Substitutions in a minibinder against a Demequina FMN reductase

The target was the NAD(P)H-dependent FMN reductase from Demequina.

Target sequence: MDTSGLRIGVILGSTRPRRRGESVAAWVMGQVGERDARYDLIDLRDHPLPLLDEPASASTGRYEHAHTQEWAATIARYDAFVIVCPEYNHGLPAALKNAVDYLWAEWLDKAAATVSYGNGGGQRSAEHLRNVLSAVGIAHVRPQVTLYNRDDFDGYTVTPNEHHLHGLEGMLGDLELWAAAMREVRAARES

Starting minibinder sequence: SEKELREALIEFVRENYEEFLKQGKLREVRLLVKHGIPPDPKQIESAILMLADDMLRAILKKMR

Co-folded model of the target and the binder:
């Protein structure tokens, strides 16, 4: 499987001030520099989306608002995503859900992986996220990195151990293989 | 052409890299630096390309 030329977006899935997710995203970005795939940061704070305000279904592709069109153009660049996701009230952040809800075709037939964090590792949030992303046609890889607020952070700064590093390497390897496979799926549907 | 405009914007961002960094642009580079991680050349190039793409979209939108 040829993984050359892949573009992968690292979505920083929380928007609250002084978020642990910023440190997690920095850690992920710090581990990917030598990989052939290109990894870009997608910070939801840089993409201000009001609560969903498109009158037409995302499936139509008829996006009325500039913020939707800009978000669509951003997501369209990528073959796959790493989603850095906290757990808020047993679920994914409202801002992340809203961002997913805005688009359809731009998610379809792409791959994703999750780095979750929280008091319980964000595991419930990650399960909900898998279900949400499945609905927009994303192939979510099985490996996941899970970080516990108590054990894996010093304040707001992630302190990953060798098991986290090994897990991240394996997860990114799988993500890149699935991203390349889904790129072939998209190419096949266009022919 | 749009291709020519894109290449010019990339070069403009590259030539003014330090100024854009001071302005709070090139966010993935700033994120790494904030957390004590030296960005590699590929990540710097990626940030430049992202900023240029955003500028291109803004210009094309205003030409409506």
């Amino acid at each position: 499987m040829d993984t050359s030329g892949l573009r992968i977006g690292v979505i920083l899935g929380s928007t609250r001030p002084r978020r642990r997710g910023e440190s997690v995203a920095a850690w992920v970005m710090g581990q990917v520099g030598e990989r052939d795939a290109r990894y870009d940061l997608i910070d939801l704070r840089d993409h201000p989306l009001p609560l969903l305000d498109e009158p037409a279904s995302a499936s139509t592709g008829r996006y009325e608002h500039a913020h939707t069109q800009e978000w669509a153009a951003t997501i369209a660049r990528y073959d796959a995503f790493v989603i850095v996701c906290p757990e808020y009230n047993h679920g994914l952040p409202a801002a992340l859900k809203n961002a997913v809800d805005y688009l359809w075709a731009e998610w379809l037939d792409k791959a994703a992986a999750t780095v979750s964090y929280g008091n319980g590792g964000g595991q419930r949030s990650a399960e909900h996220l898998r279900n949400v992303l499945s609905a927009v046609g994303i192939a979510h890889v099985r490996p996941q990195v899970t970080l516990y607020n108590r054990d894996d952070f010093d304040g707001y700064t992630v302190t990953p151990n060798e098991h986290h590093l090994h897990g991240l390497e394996g997860m990114l390897g799988d993500l890149e293989l699935w991203a390349a496979a889904m790129r072939e799926v998209r190419a096949a549907r266009e022919s | 052409s749009e291709k020519e405009l894109r290449e010019a914007l990339i070069e403009f961002v590259r030539e003014n890299y330090e100024e854009f960094l001071k302005q709070g642009k090139l966010r993935e580079v700033r994120l790494l630096v904030k957390h004590g991680i030296p960005p590699d050349p590929k990540q710097i190039e990626s940030a430049i390309l992202m900023l240029a793409d955003d500028m291109l979209r803004a210009i094309l939108k205003k030409m409506r």

Nothing was measured in the laboratory: all structures were predicted, and each effect was judged from the computed interface.

The first variant, L32P, was predicted to destabilize the complex relative to the starting design, which served as the reference until a variant improved on it. L32, in the binder's second helix, had rested against target M29, whereas the proline variant could not be placed reliably on the target. Proline lacks the backbone amide hydrogen that a helix uses, so it probably disturbed the helix as well as removing a hydrophobic contact.

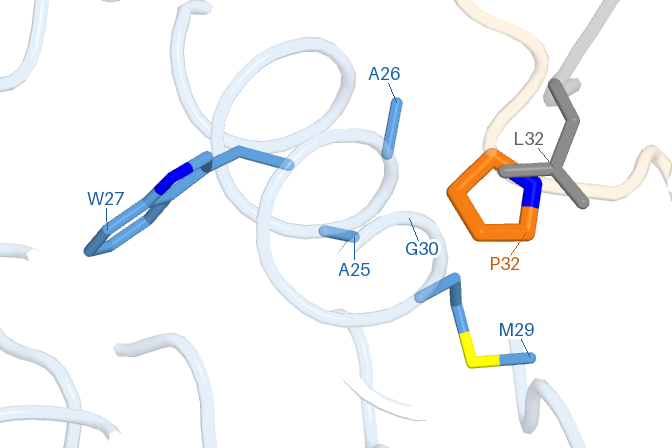
L32P overlaid on the earlier pose near target A26, M29 and G30, with the old side chain in gray, the new one in orange and target residues in blue. These views use one predicted model apiece and draw its polar contacts as dashes; some don't hold up in repeat predictions, and the text doesn't count them.

D53W was also predicted to destabilize the complex. D53, in the binder's third helix, had only grazed target R77, and with tryptophan the binding geometry became uncertain. A large ring may have been hard to accommodate in place of a small charged group, but the contacts did not establish a cause.

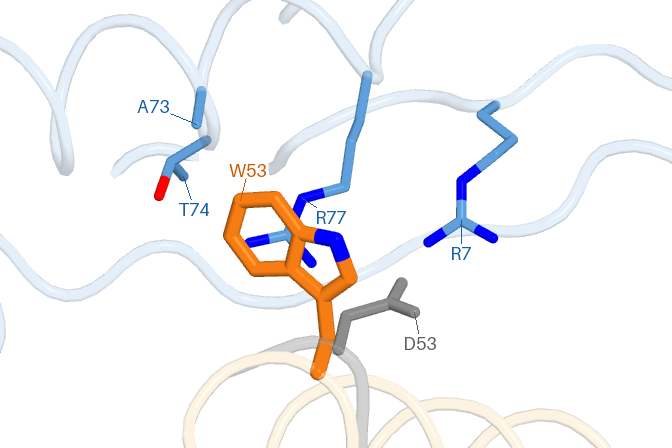
D53W beside target R7, A73, T74 and R77.

K42R left the predicted stability of the complex about the same. Early in the third helix, K42 had hydrogen bonded to the backbone of target loop residues R35 and D36. Arginine kept these bonds and also reached the backbone of target G33, but packing against target D36 was lost, as was that between binder L31 and target A26. The gains and losses may have cancelled, and lysine was retained.

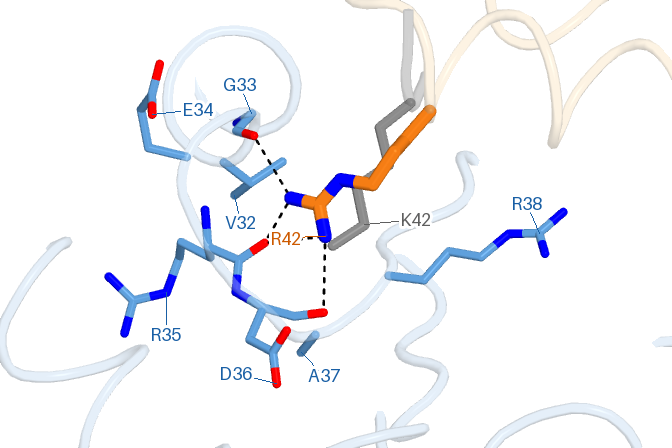
K42R alongside the target segment from V32 to R38.

L49E was predicted to stabilize the complex and became the new reference. The leucine, on the third helix, had made only marginal contact with R38 on a target strand, whereas glutamate formed a salt bridge with it. The gain most likely came from giving this positive target residue an oppositely charged partner in place of a hydrocarbon side chain.

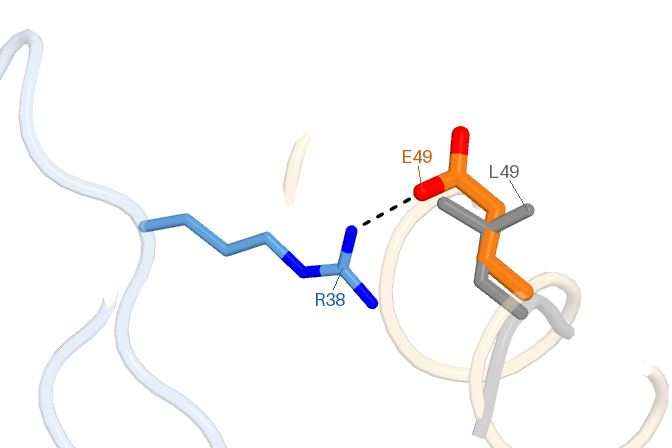
L49E opposite target R38.

Added to that reference, D40T was predicted to stabilize the complex strongly and was carried forward. Binder D40, in the loop between the second and third helices, had lain against target G33. Threonine preserved that contact and added a hydrogen bond to the glycine's backbone. Elsewhere, binder K42 gained a hydrogen bond to the backbone of target A37, while binder Q43 and R57 packed against target G33 and E70, respectively. Unlike a charged aspartate, threonine can donate a side-chain hydrogen bond, which may have helped seat the binder against the exposed backbone of the target loop.

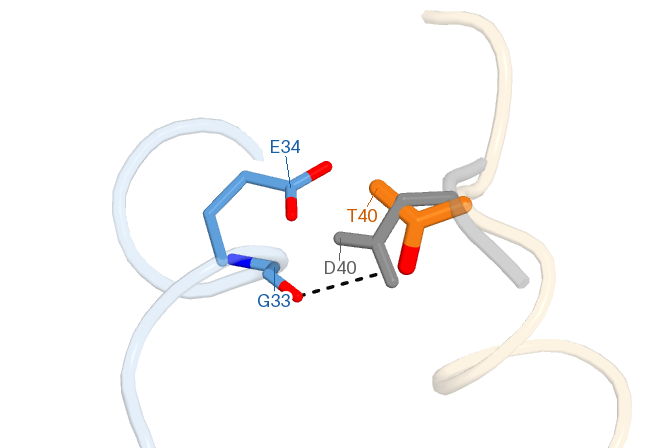
Binder D40T next to target G33 and E34.

With L49E+D40T in place, R27K had no appreciable effect on predicted stability and was not adopted. At this second-helix position, lysine reproduced both the packing and the salt bridge that arginine had made with target D46, suggesting that either positive side chain could serve. The contacts of binder K42 with target A37 and of binder R57 with target E70 disappeared without evident cost.

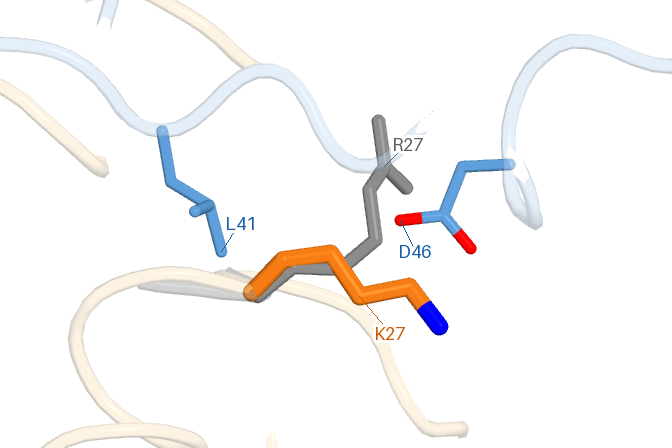
R27K near target L41 and D46.

H35Y was likewise predicted to be neutral, and the reference kept its histidine. H35, late in the binder's second helix, had hydrogen bonded to target E22 and lain across target E22, S23 and A26. Tyrosine did the same, consistent with its also offering a flat ring and a polar group to this helical surface.

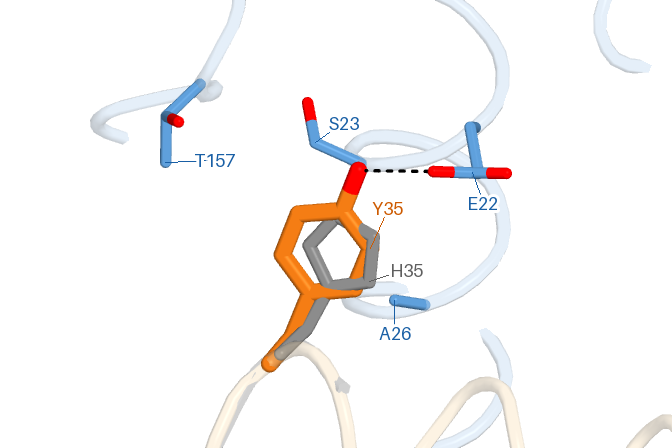
H35Y with target E22, S23, A26 and T157.

M50F was predicted to destabilize the complex severely. From the third helix, M50 had packed against target D40, and phenylalanine touched both that residue and target R77. The contacts of binder K42 with target A37 and binder R57 with target E70 were lost, but the same losses had been harmless in R27K. A more plausible cause was the poor match of a rigid, nonpolar ring to a site lined with charged side chains.

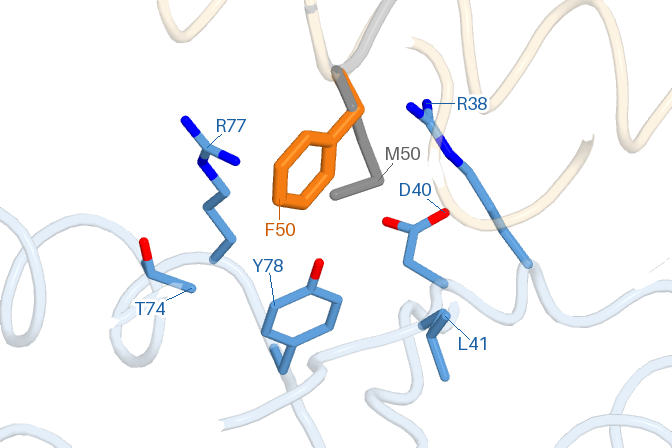
M50F among target R38, D40, L41, R77 and Y78.

A large destabilization was also predicted for D54P. Binder D54 had formed a salt bridge with target R77, and no dependable bound arrangement emerged once it was replaced. Proline removed the negative charge and probably distorted the third helix, although this variant could not separate the two effects.

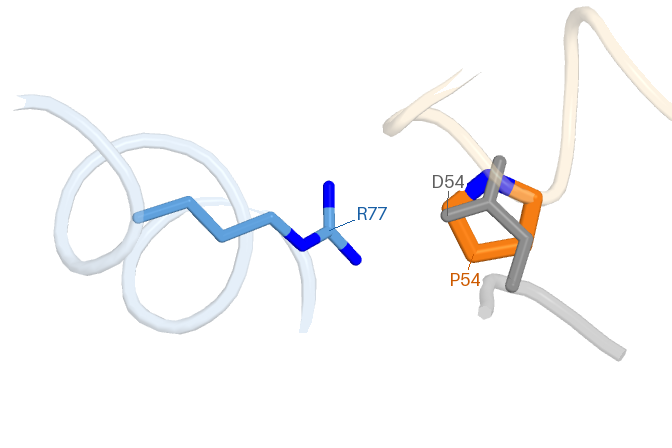
D54P facing target R77.

E28Y was predicted to destabilize the complex markedly. Although E28, on the second helix, sat close to the like charge of target D40, it had packed against target M29 and L41 and hydrogen bonded to the L41 backbone. Tyrosine packed against target M29, D40 and L41 but did not make that bond. Binder L31 also lost its packing with target A25, binder K34 its packing with target E22, and binder K42 its bond to target A37. The glutamate's hold on the target strand thus appeared to be worth more than relief from charge repulsion, and the ring may have displaced its neighbours.

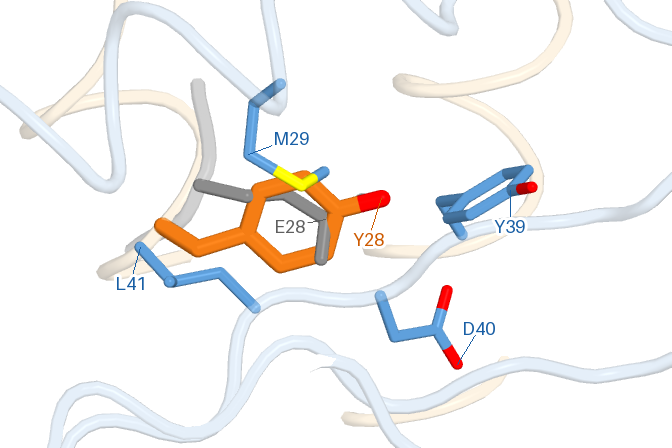
E28Y against target M29, Y39, D40 and L41.

For H35V, the prediction was again a strongly destabilized complex. Valine only brushed target A26, giving up the histidine's hydrogen bond to target E22 and its broader packing. Binder K34 no longer packed against target E22, and binder T40 and K42 lost their bonds to the backbone of target G33 and A37. A new salt bridge between binder R30 and target D46 did not compensate. Together with the tolerance of tyrosine, this suggested that position 35 needed the reach and polarity that a short, branched side chain lacks.

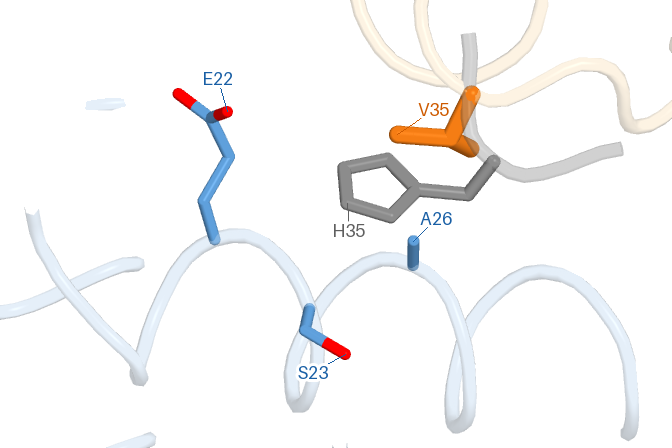
H35V beside target E22, S23 and A26.

R57K was predicted to destabilize the complex. R57, on the binder's third helix, had packed along target E70 and A73. Lysine instead hydrogen bonded to the backbone of target E70 and brought its positive charge near target R77. Reduced packing and charge repulsion could both have contributed, showing how a substitution that conserves charge can still move it to a less suitable place.

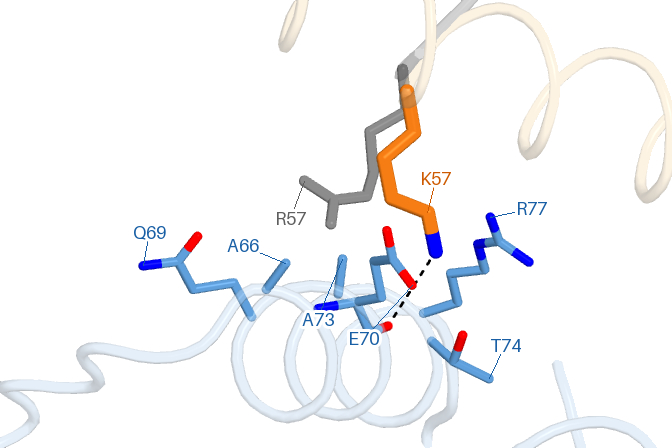
R57K near target E70, A73 and R77.

M50R was predicted to stabilize the complex, and the reference became L49E+D40T+M50R. Arginine maintained the methionine's packing against target D40 and added a hydrogen bond to the backbone of target L41, while binder E28 gained packing with target D40. These gains apparently outweighed the nearby positive charge of target R77, the loss of a hydrogen bond from binder S46 to target R38, and the loss of packing between binder R57 and target E70. Set beside M50F, the result suggested that this site suited a long, flexible side chain, preferably with a tip able to donate hydrogen bonds.

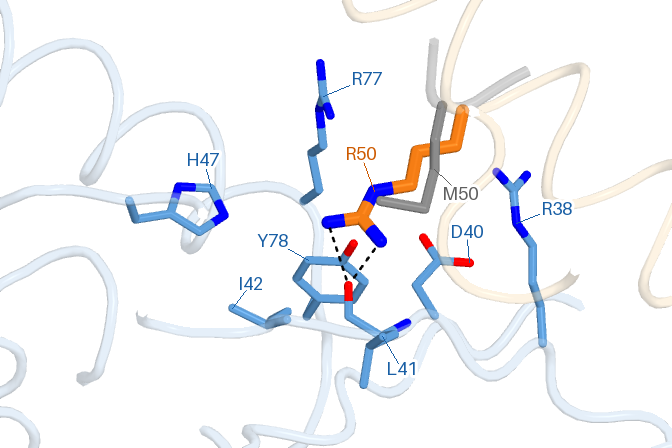
M50R among target R38, D40, L41, H47 and R77.

On this new reference, H35W was predicted neither to stabilize nor to destabilize the complex appreciably, and it was set aside. Tryptophan retained the hydrogen bond to target E22 and the packing over target E22, S23 and A26, and it extended to target T157. Meanwhile, binder R27 lost its salt bridge with target D43 and its packing with target D46, but also moved clear of the like charge of target R19. A larger polar ring therefore seemed acceptable, though its extra contact brought no net benefit.

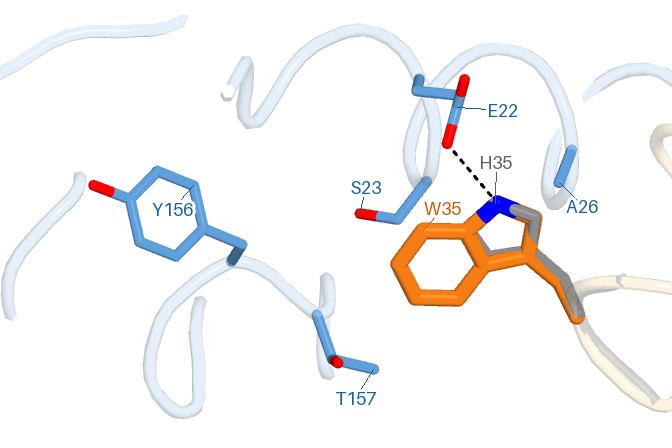
H35W with target E22, S23, A26, Y156 and T157.

Predicted stability was also essentially unchanged by R57Q, so arginine stayed. In this reference, binder R57 had formed a salt bridge with target E70 and packed against target A73. Glutamine kept the packing and replaced the salt bridge with hydrogen bonds to target R77 and the backbone of target E70. Other charge pairings shifted in both directions: target R7 gained a salt bridge with binder D53 but lay near binder R6, and binder R27 drew away from target D43 and R19. Glutamine may have fared better than lysine because it preserved the packing without putting a positive charge beside target R77, although the two were tested on different references.

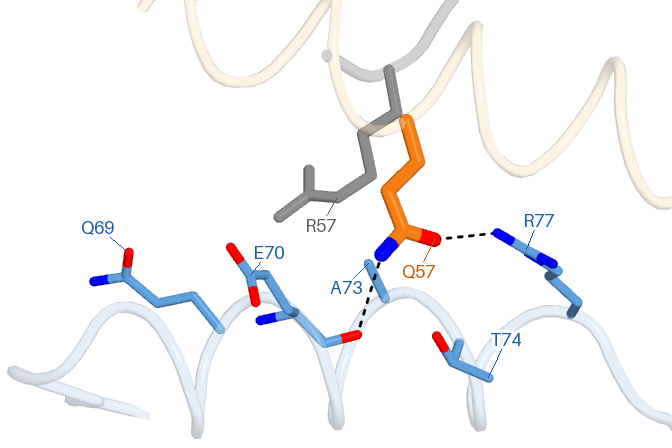
R57Q alongside target E70, A73 and R77.

L32Y was predicted to destabilize the complex substantially. Tyrosine still contacted target M29, as leucine had, but binder E28 lost its own packing against that methionine. Binder R27 also lost its salt bridge with target D43, a change that had been tolerated in H35W and R57Q. The larger ring may therefore have crowded the area around target M29 and spoiled the fit of the second helix.

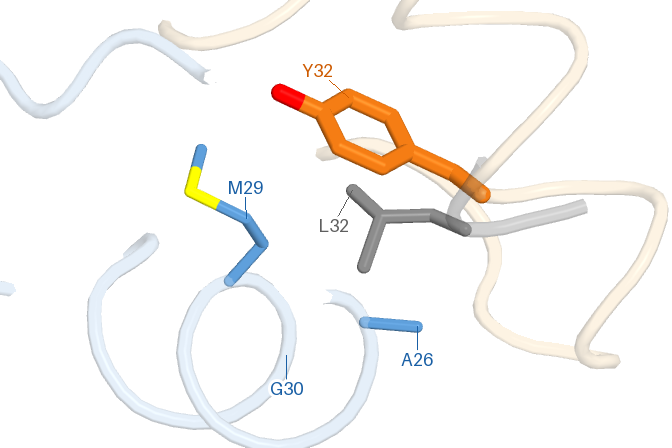
L32Y next to target A26, M29 and G30.

Tested again with M50R present, H35Y made no clear difference to the predicted stability of the complex and was not kept. Tyrosine once more matched the histidine's hydrogen bond to target E22 and its packing on target E22, S23 and A26, so the two rings appeared interchangeable in both backgrounds.

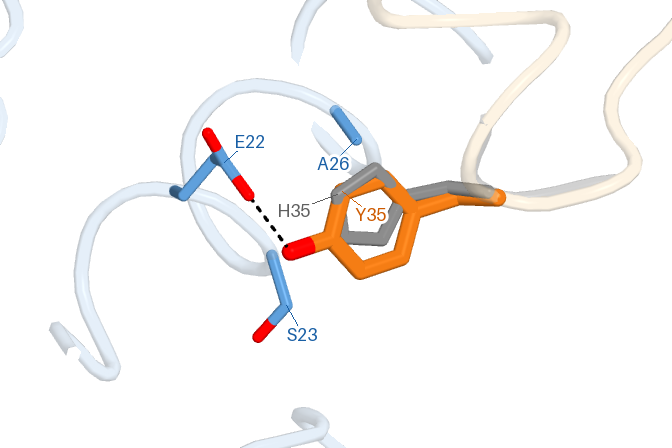
H35Y against target E22, S23 and A26.

L31A was predicted to destabilize the complex greatly. From the second helix, L31 had spanned E22, A25 and A26 on a target helix and L41 on a target strand. Alanine made only glancing contact with target A26 and L41. Binder R27 lost its salt bridge with target D43 and its packing with target D46, and new hydrogen bonds from binder R27 and S46 to target L41 and R38 did not offset the damage. Shortening the leucine probably left a hydrophobic gap between the target's helix and strand.

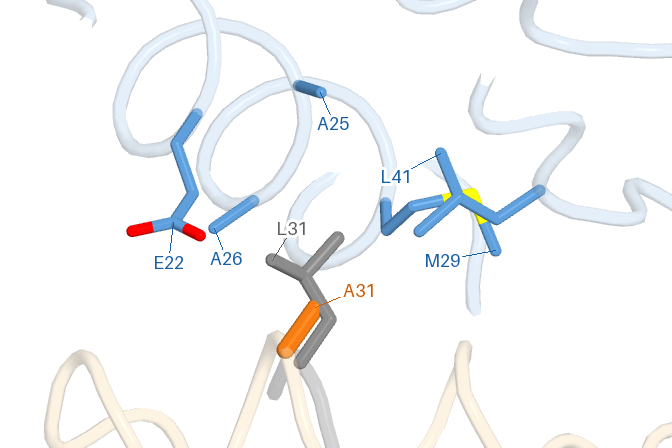
L31A among target E22, A25, A26, M29 and L41.

The best design overall was L49E+D40T+M50R. Its interface was modelled with confidence, and its complex was predicted to be far more stable than that of the starting design.

Final minibinder sequence: SEKELREALIEFVRENYEEFLKQGKLREVRLLVKHGIPPTPKQIESAIERLADDMLRAILKKMR

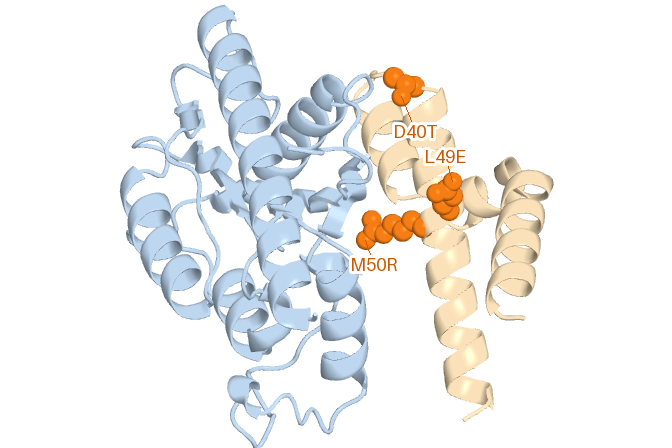
The whole final complex, with the target in pale blue, the binder in pale orange and the side chains of binder T40, E49 and R50 as orange spheres.

Taken together, the predictions favored a binder whose second helix fitted closely against target E22, A25, A26, M29 and L41. That fit called for leucines at binder positions 31 and 32, a glutamate at 28 able to hydrogen bond to the target strand, and a polar ring at 35, whether histidine, tyrosine or tryptophan. Either lysine or arginine served at binder position 27, opposite target D46, and at 42, against the backbone of the target loop. Threonine at binder position 40, bonded to the backbone of target G33, gave the largest predicted gain.

Along the third helix, the predictions favored polar complementarity: glutamate at 49 for target R38, arginine at 50 for target D40 and the L41 backbone, aspartate at 54 for target R77, and arginine or glutamine at 57 for target E70 and A73. They disfavored proline at binder helix positions 32 and 54, short side chains at 31 and 35, lysine at 57, and the bulky aromatic residues tried at 28, 32, 50 and 53.